The site on single-stranded DNA-binding protein posed a problem of mixed chemistry. Its strands carried both acidic and basic side chains, interspersed with nonpolar ones and bordered by loops and a helix, so a binder had to cover greasy patches while accommodating charges of either sign. The binder was a nanobody, numbered here sequentially along its chain and not by an antibody scheme. All structures and binding effects were computed estimates, which only experiments could confirm.

Target sequence: MWGQTLQIGHIGEPEARTNGSGKTYVRFGINMAKKSGDEPMWLNCILGGRFAEVMKDRLKRGQLVFVEGELSFRKADNGTVYTNLMVDTCRILRDPRSAGAADDGDDKVEFPF

Starting nanobody: EVQLVESGGGLVQPGGSLRLSCAASGFLSHIYRLSWVRQAPGKGLEWVATINLVYGYKDYVDSVQGRFTISRDNAKKSLYLQMNSLRAEDTAVYYCARIFKNYEDDEIEVLKRGQGTLVTVSS

Predicted starting complex, target first:
């Protein structure tokens, strides 16, 4: 199975980790929920390779990001299927709003590409 | 369907160089990444290098970083692996492949590969 997935969304807390080979990767969820106030619907993203070293210091909870990559499915021993987006490209579109910002904030997002 | 054919393997002394080639043919428009993987005698598959064919980004396993260079020629539909400063532990059958790599546990799944080309590094 092959496919390329593009997604824009707000991220959860990114977690930089080191795998068994000493390589850095960053795990984060991207929220797929359509409306503010809906329960979060997370797509799990795995950012590895050359981007991980740069992005581990730049990714922050609540940022709006663009991601592009390949979906991967892994079946656990108990039969559960985990879906991961193996990220090729990640761009930070907007930092999180401050807690004191007005509720009528700017919803306009400019794509950097 | 895509076809991958490796070539350029051989016998080389430690410290030497070798260039592997991979000719890609068939339906290529949906292939975004290609990799080199290798299998040393009696060992499992090891990921070596990946190139993103859309953006050109490259990544390598630590043991070859600075010694190996992955590259491509889009006009010739070819992928290359330039191997410099070769060591005995680089001895393996090398495959050009489409893979999924799980960065959390370093597991790879080979989706498509060629027949392989043997590289032997010995005195």

In the starting model, CDR1 lay by target Q4 and D88, CDR2 reached G49, F51 and E68, and CDR3 stretched from W2 and E70 to N19, Y25 and R27. Each step was made on the best design so far, called the working design.

Step 1 was Y32F in CDR1. Judged against the starting design, the variant's predicted hold on the target was neither firmer nor looser. Tyrosine had rested against target Q4, and phenylalanine kept that contact while also meeting E68 and D88. A nonpolar ring presumably had little to offer those carboxylates, and the mutation was not kept.

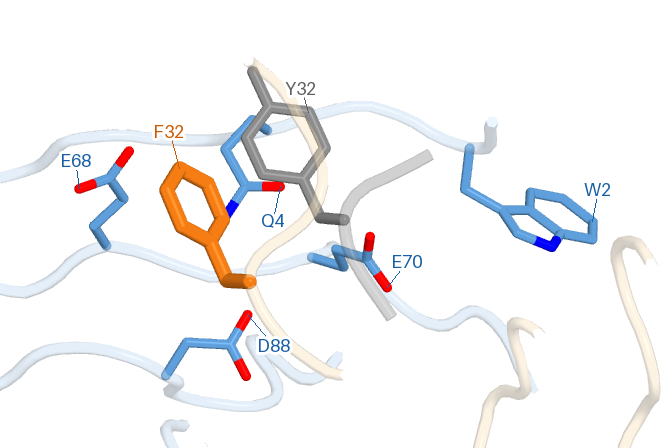
Y32F near target W2, Q4, E68, E70 and D88, with the old side chain in gray, the new one in orange and target residues in blue. These views use one predicted model apiece and draw its polar contacts as dashes; the discussion ignores those that don't recur across predictions.

Step 2 made E104R in CDR3. Should the binder carry it, affinity was expected to hold steady. Glutamate had touched target Y25 and I46 and formed a salt bridge with R27. Arginine stayed against Y25 but brought positive charge close to target R27 and R74. New CDR2 contacts with target F51, T89 and C90 may have offset that cost. The working design kept E104.

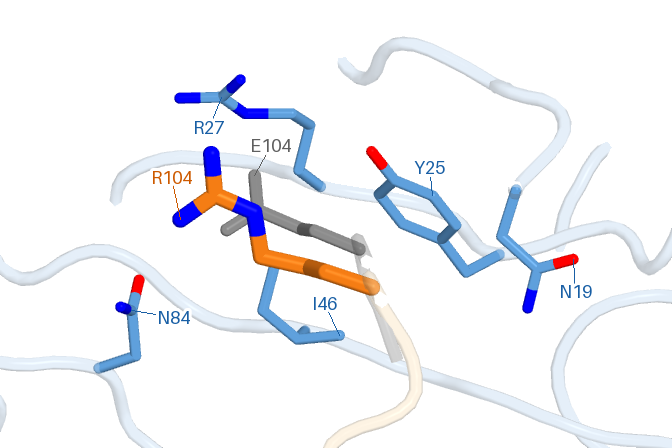
E104R among target N19, Y25, R27, I46 and N84.

Step 3 tried H30F in CDR1. If this mutation were made, binding would probably be untouched, according to the prediction. Histidine and phenylalanine each only grazed target W2, so the more hydrophobic ring apparently found little to bury itself against. The working design stayed the same.

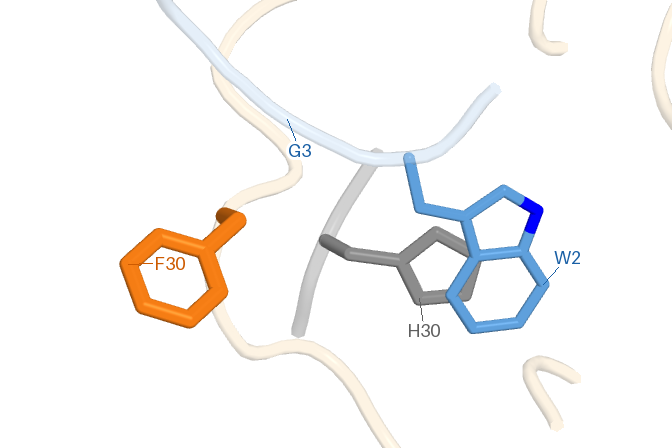
H30F beside target W2 and G3.

Step 4 combined H30S in CDR1 with Y103W in CDR3. The computed binding call for the pair was a gain. Serine exchanged a glancing contact with target W2 for one with Q4. Tryptophan kept the backbone hydrogen bond to target N19 and spread from G48 onto G49, while binder Y32 reached target D88 and binder Y55 met target F51 and hydrogen-bonded to the C90 backbone. Glycines leave the main chain open to a broad ring, which made tryptophan a plausible contributor, but neither mutation was tested alone. Both entered the working design.

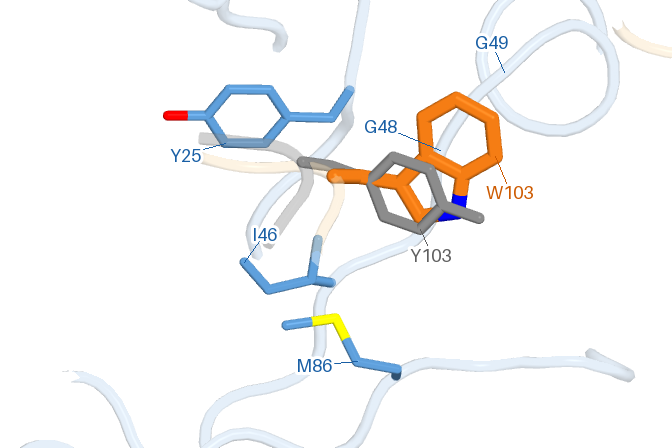
Y103W with target Y25, I46, G48, G49 and M86.

Step 5 was Y55F in CDR2. Compared with the working design, the variant's modelled hold was looser. Tyrosine had lain against target F51 and T89 and hydrogen-bonded to the C90 backbone. Without the hydroxyl, the ring sat by target L6, F66 and E68, and the shifted binder lost hydrogen bonds to E68 and the D88 backbone. A polar group on this ring may have helped to set the pose. Y55 was retained.

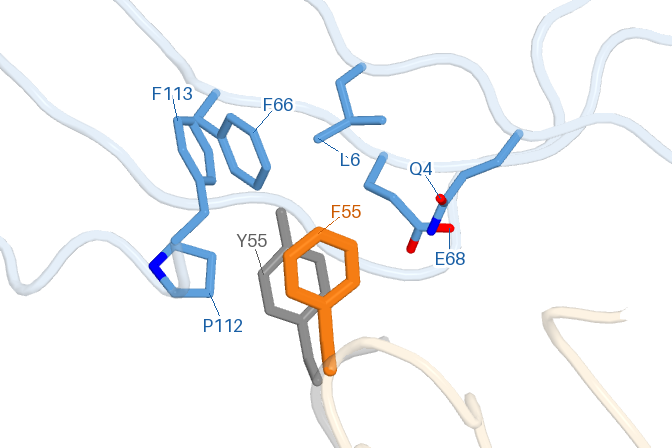
Y55F near target Q4, L6, F66 and E68, with the old binder laid onto the new pose.

Step 6 made Y55G. With glycine there, affinity was predicted to fall. The contacts with target F51, T89 and C90 disappeared, and nothing lasting replaced them. The binder moved, and its Y32 left target Q4 and E68 for W2, suggesting that the CDR2 ring also helped to position CDR1. The mutation was dropped.

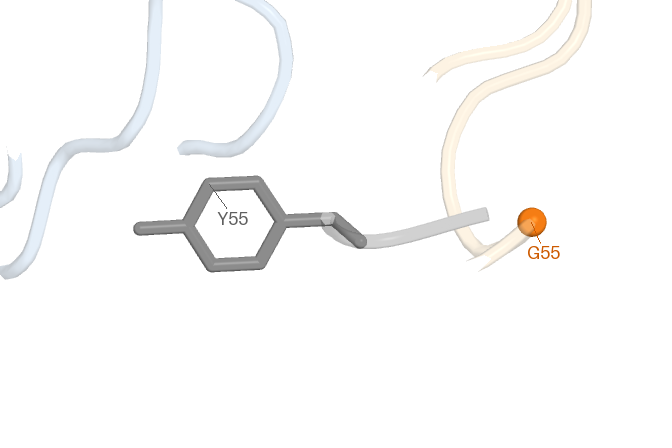
Y55G with the old binder laid onto the new pose and no target residue close enough to draw.

Step 7 tried S30L. If it were made, predicted binding would probably be unaffected. Serine had only brushed target Q4, whereas leucine settled against W2. Binder L111 lost its own contact with W2, however, so one nonpolar contact may simply have replaced another. Serine stayed.

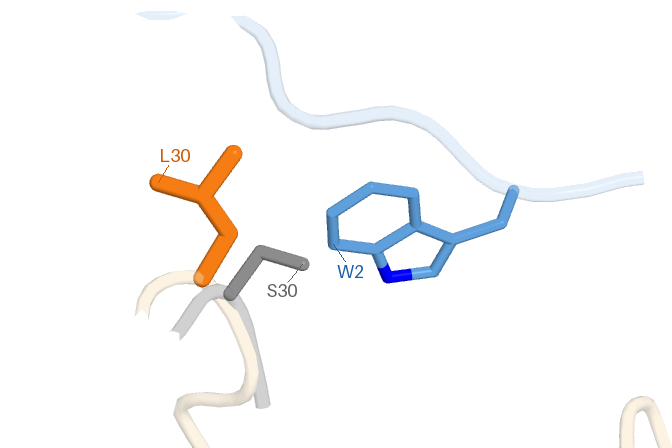
S30L beside target W2.

Step 8 introduced Y32R, and the predicted binding call was a gain. Tyrosine had touched target Q4, E68 and D88, with a hydrogen bond to E68. Arginine remained against both acids and formed a salt bridge with E68, while binder W103 picked up target K23. A positive side chain probably suited this acidic patch in a way that neither tyrosine nor phenylalanine could. R32 was carried forward.

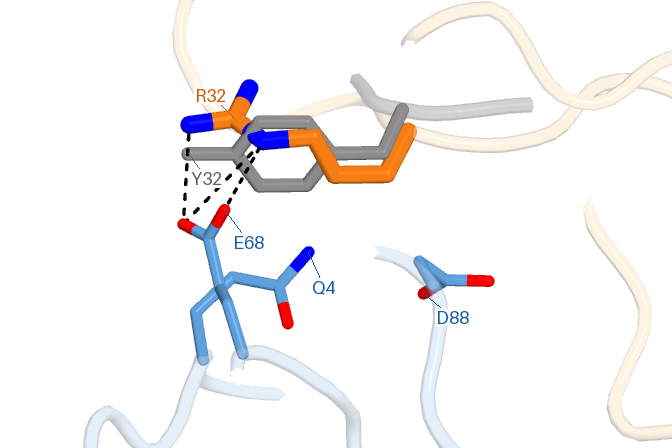
Y32R with target Q4, E68 and D88.

Step 9 was E104I. Against the updated working design, its computed hold on the target was looser. Isoleucine preserved the contacts with target Y25 and I46 but could not pair with R27, and binder Y60 and W103 both lost touch with target K23. Nonpolar contact alone seemed not to replace the salt bridge, and no new contacts compensated as they may have in step 2. The mutation was set aside.

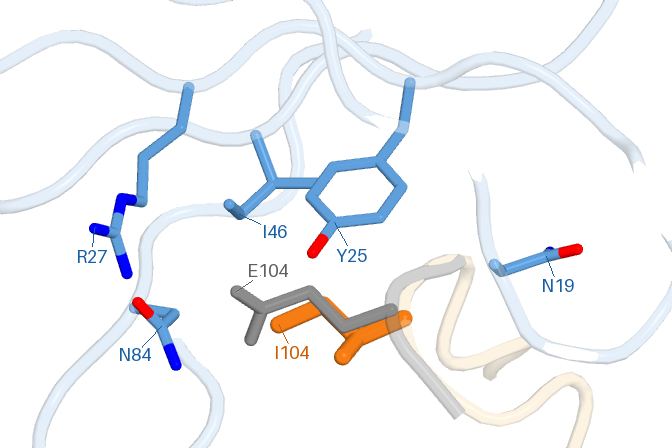
E104I among target N19, Y25, R27, I46 and N84.

Step 10 made E104N. Should the binder carry it, affinity was expected to fall. The shorter, neutral asparagine still met target Y25 but gave up both I46 and the salt bridge with R27. Polarity without glutamate's charge and reach was apparently insufficient, and E104 remained.

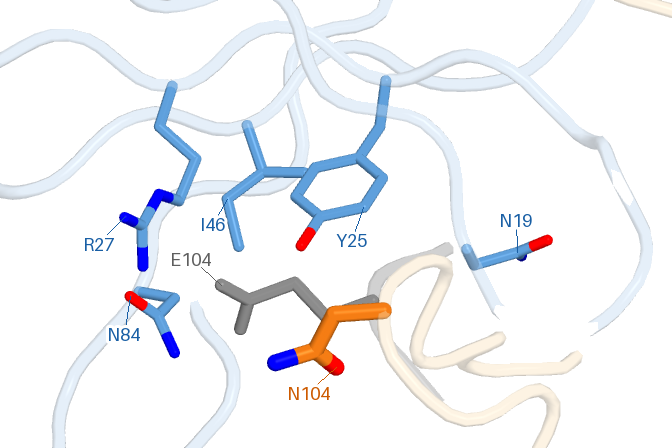
E104N with target N19, Y25, R27, I46 and N84.

Step 11 paired S30L with D59Q in CDR2. If both were made, modelled binding would probably be severely compromised. Leucine again met target W2. Aspartate had fitted against target G49 and R50 and hydrogen-bonded to the R50 backbone, but glutamine only skimmed that stretch. The pose changed, costing binder R32 its close fit with target E68 and D88. Since S30L alone had been neutral on an earlier working design, D59Q was the likelier cause. Neither was kept.

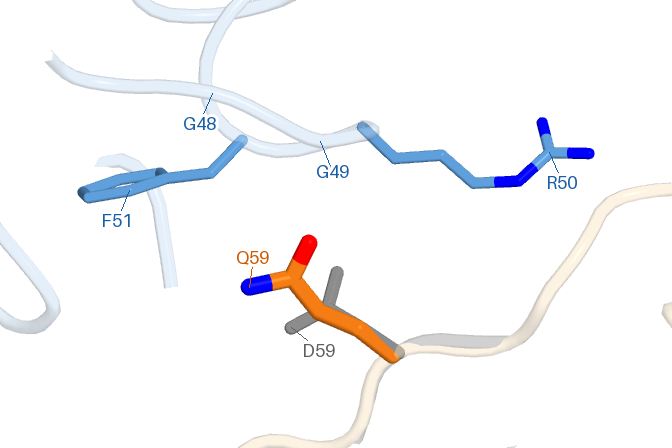
D59Q near target G48, G49, R50 and F51, with the old binder laid onto the new pose.

Step 12 combined V54I and D59G, both in CDR2. The computed binding call was a large loss. Isoleucine lost valine's contact with target T89, and glycine left G49 and R50 for a faint touch on F113. The binder shifted, and its N52 no longer bonded to the backbone of target D88. The result fitted a role for aspartate in anchoring the pose, although the share due to V54I was unknown. Both were discarded.

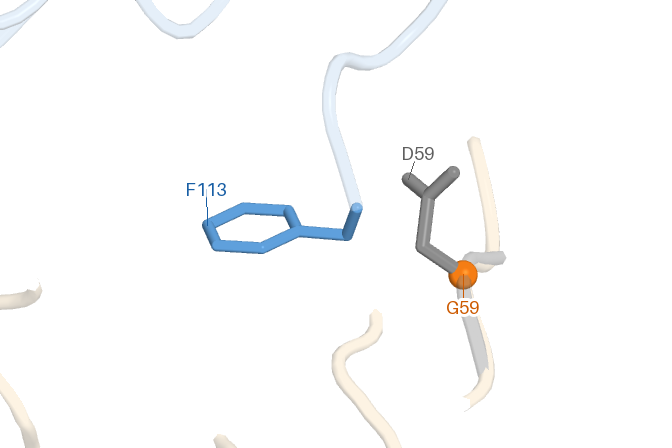
D59G near target F113, with the old binder laid onto the new pose.

Step 13 was R33S in CDR1. Relative to the working design, the predicted hold was neither firmer nor looser. Arginine had formed salt bridges with target E70 and D88, whereas serine scarcely reached D88. A new salt bridge between binder D105 and target R74 might have compensated, or the original pairs might have been worth little. R33 stayed in place.

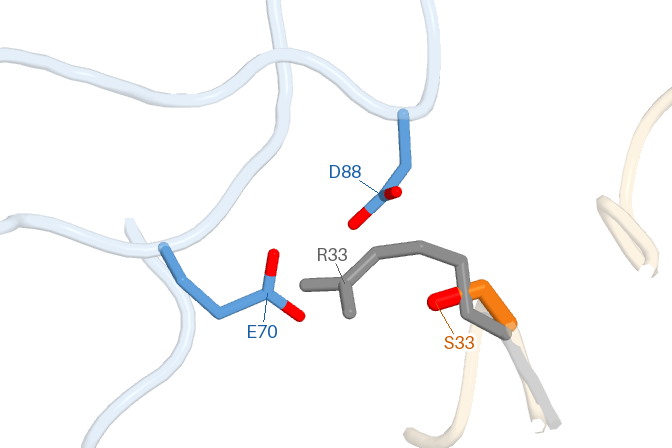
R33S beside target E70 and D88.

Step 14 made E104F. With this mutation, affinity was predicted to fall sharply. Phenylalanine lost the salt bridge with target R27, although it touched Y25, I46, N84 and M86 and made a main-chain hydrogen bond with G20. The binder moved, and CDR2 lost its contacts with target D88 and T89. The bulky ring seemed to gain its local fit at the expense of the wider interface, and it was not adopted.

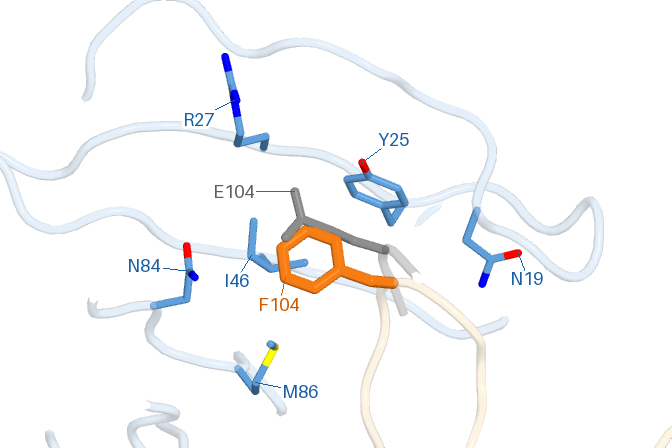
E104F among target Y25, R27, I46, N84 and M86, with the old binder laid onto the new pose.

Step 15 joined R32N with W103L. If the pair were introduced, predicted binding would probably suffer. Asparagine reduced the salt bridge with target E68 to a hydrogen bond. Leucine kept the backbone bond to target N19 and the contact with Y25, but traded K23, G48 and G49 for I46, L47 and M86. Binder E104 also lost its pairing with target R27. Either mutation could have been responsible, and neither was carried forward.

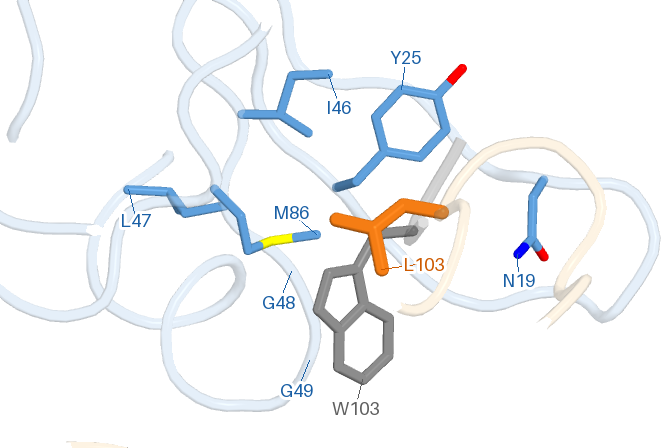
W103L with target N19, Y25, I46, L47, G48, G49 and M86.

Step 16 combined Y57T in CDR2 with L111R in CDR3. The modelled binding call was a loss. Tyrosine had covered R50, F51 and V54 on the target's helix, while threonine made no persistent contact. Arginine gave up leucine's contact with target W2 for a salt bridge with E70 and a hydrogen bond to the M1 backbone. Uncovering the helix and W2 may have outweighed those polar additions, but the two effects were not separated. The working design was unchanged.

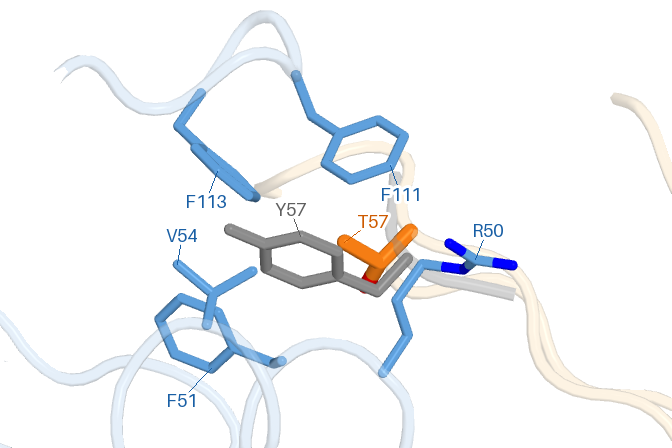
Y57T with target R50, F51, V54, F111 and F113.

Step 17 tried Y55H with L111M. Judged against the working design, the computed hold was about the same. Methionine lay against target W2 as leucine had. Histidine retained target F51 but neither T89 nor the bond to the C90 backbone, so that bond appeared dispensable. Taken with steps 5 and 6, this suggested that a polar ring facing F51 was what position 55 needed. The pair was not kept.

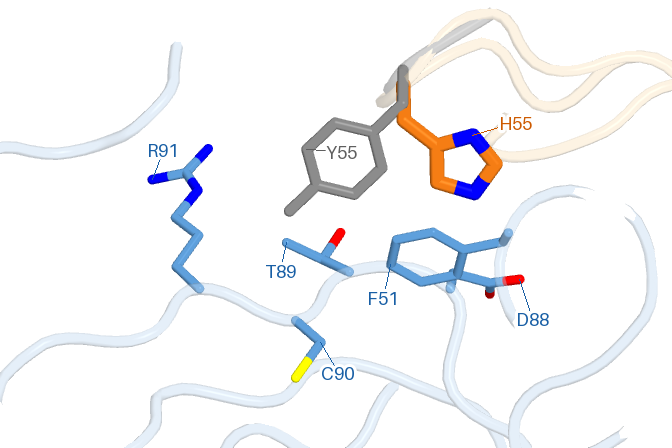
Y55H near target F51, D88, T89, C90 and R91.

Step 18 made R33E. Should the binder carry it, affinity was expected to stay level. The salt bridges with target E70 and D88 vanished, and glutamate sat against D88 despite their like charges. Binder R32 and V54 also lost some contact with the target. The contacts did not explain this tolerance, but together with R33S it implied that position 33 contributed little overall. Arginine was retained.

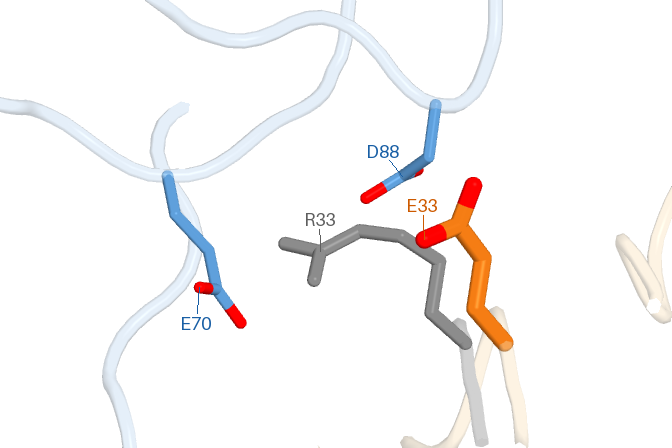
R33E beside target E70 and D88.

Step 19 was F100L in CDR3. If it were made, binding would probably be improved, according to the prediction. Phenylalanine had touched target S72 and M86, and leucine kept both while adding E70. Binder S30 also met target W2, and binder D105 formed a salt bridge with target R74. The smaller, branched side chain may have let the loop settle more closely onto the strands. L100 joined the working design.

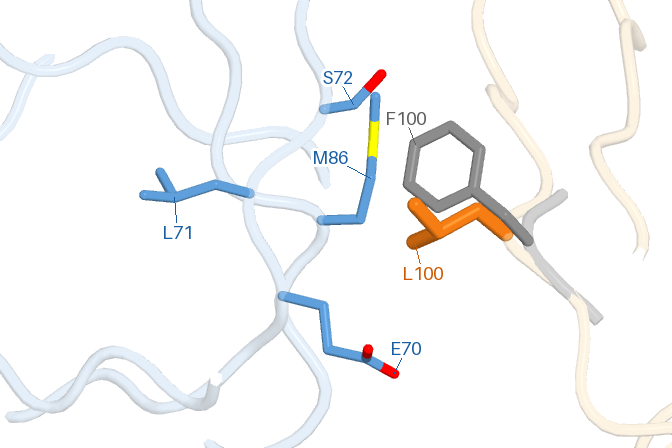
F100L with target E70, L71, S72 and M86.

The best design overall carried H30S, Y32R, F100L and Y103W. It was predicted to bind far better than the starting nanobody, and its interface was modelled with confidence.

Final nanobody: EVQLVESGGGLVQPGGSLRLSCAASGFLSSIRRLSWVRQAPGKGLEWVATINLVYGYKDYVDSVQGRFTISRDNAKKSLYLQMNSLRAEDTAVYYCARILKNWEDDEIEVLKRGQGTLVTVSS

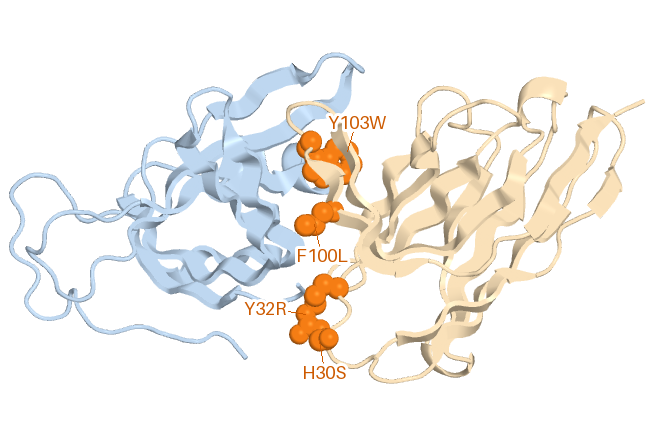
The whole final complex, with the target in pale blue, the binder in pale orange and the side chains that differ from the start as orange spheres.

Against this target, the predictions favored a positive side chain at binder position 32, facing target E68 and D88, and glutamate at 104, facing target Y25 and R27. They preferred leucine to phenylalanine at binder position 100. Tryptophan at 103 over target G48 and G49, aspartate at 59 against the target R50 backbone, and tyrosine at 57 on the helix were also favored, though the evidence for each came from paired mutations. Binder position 55 did best with a polar ring, either tyrosine or histidine, beside target F51. Positions 30 and 33 of the binder tolerated very different side chains.

The changes to avoid in the binder, on these predictions, were phenylalanine or glycine at 55, uncharged residues at 104 (above all a bulky ring), and probably any replacement of D59 that broke its backbone hydrogen bond. Every variant that shifted the pose was predicted to bind less well, even when it gained contacts locally, so the favored side chains were those that matched nearby charge and shape while leaving the three loops seated.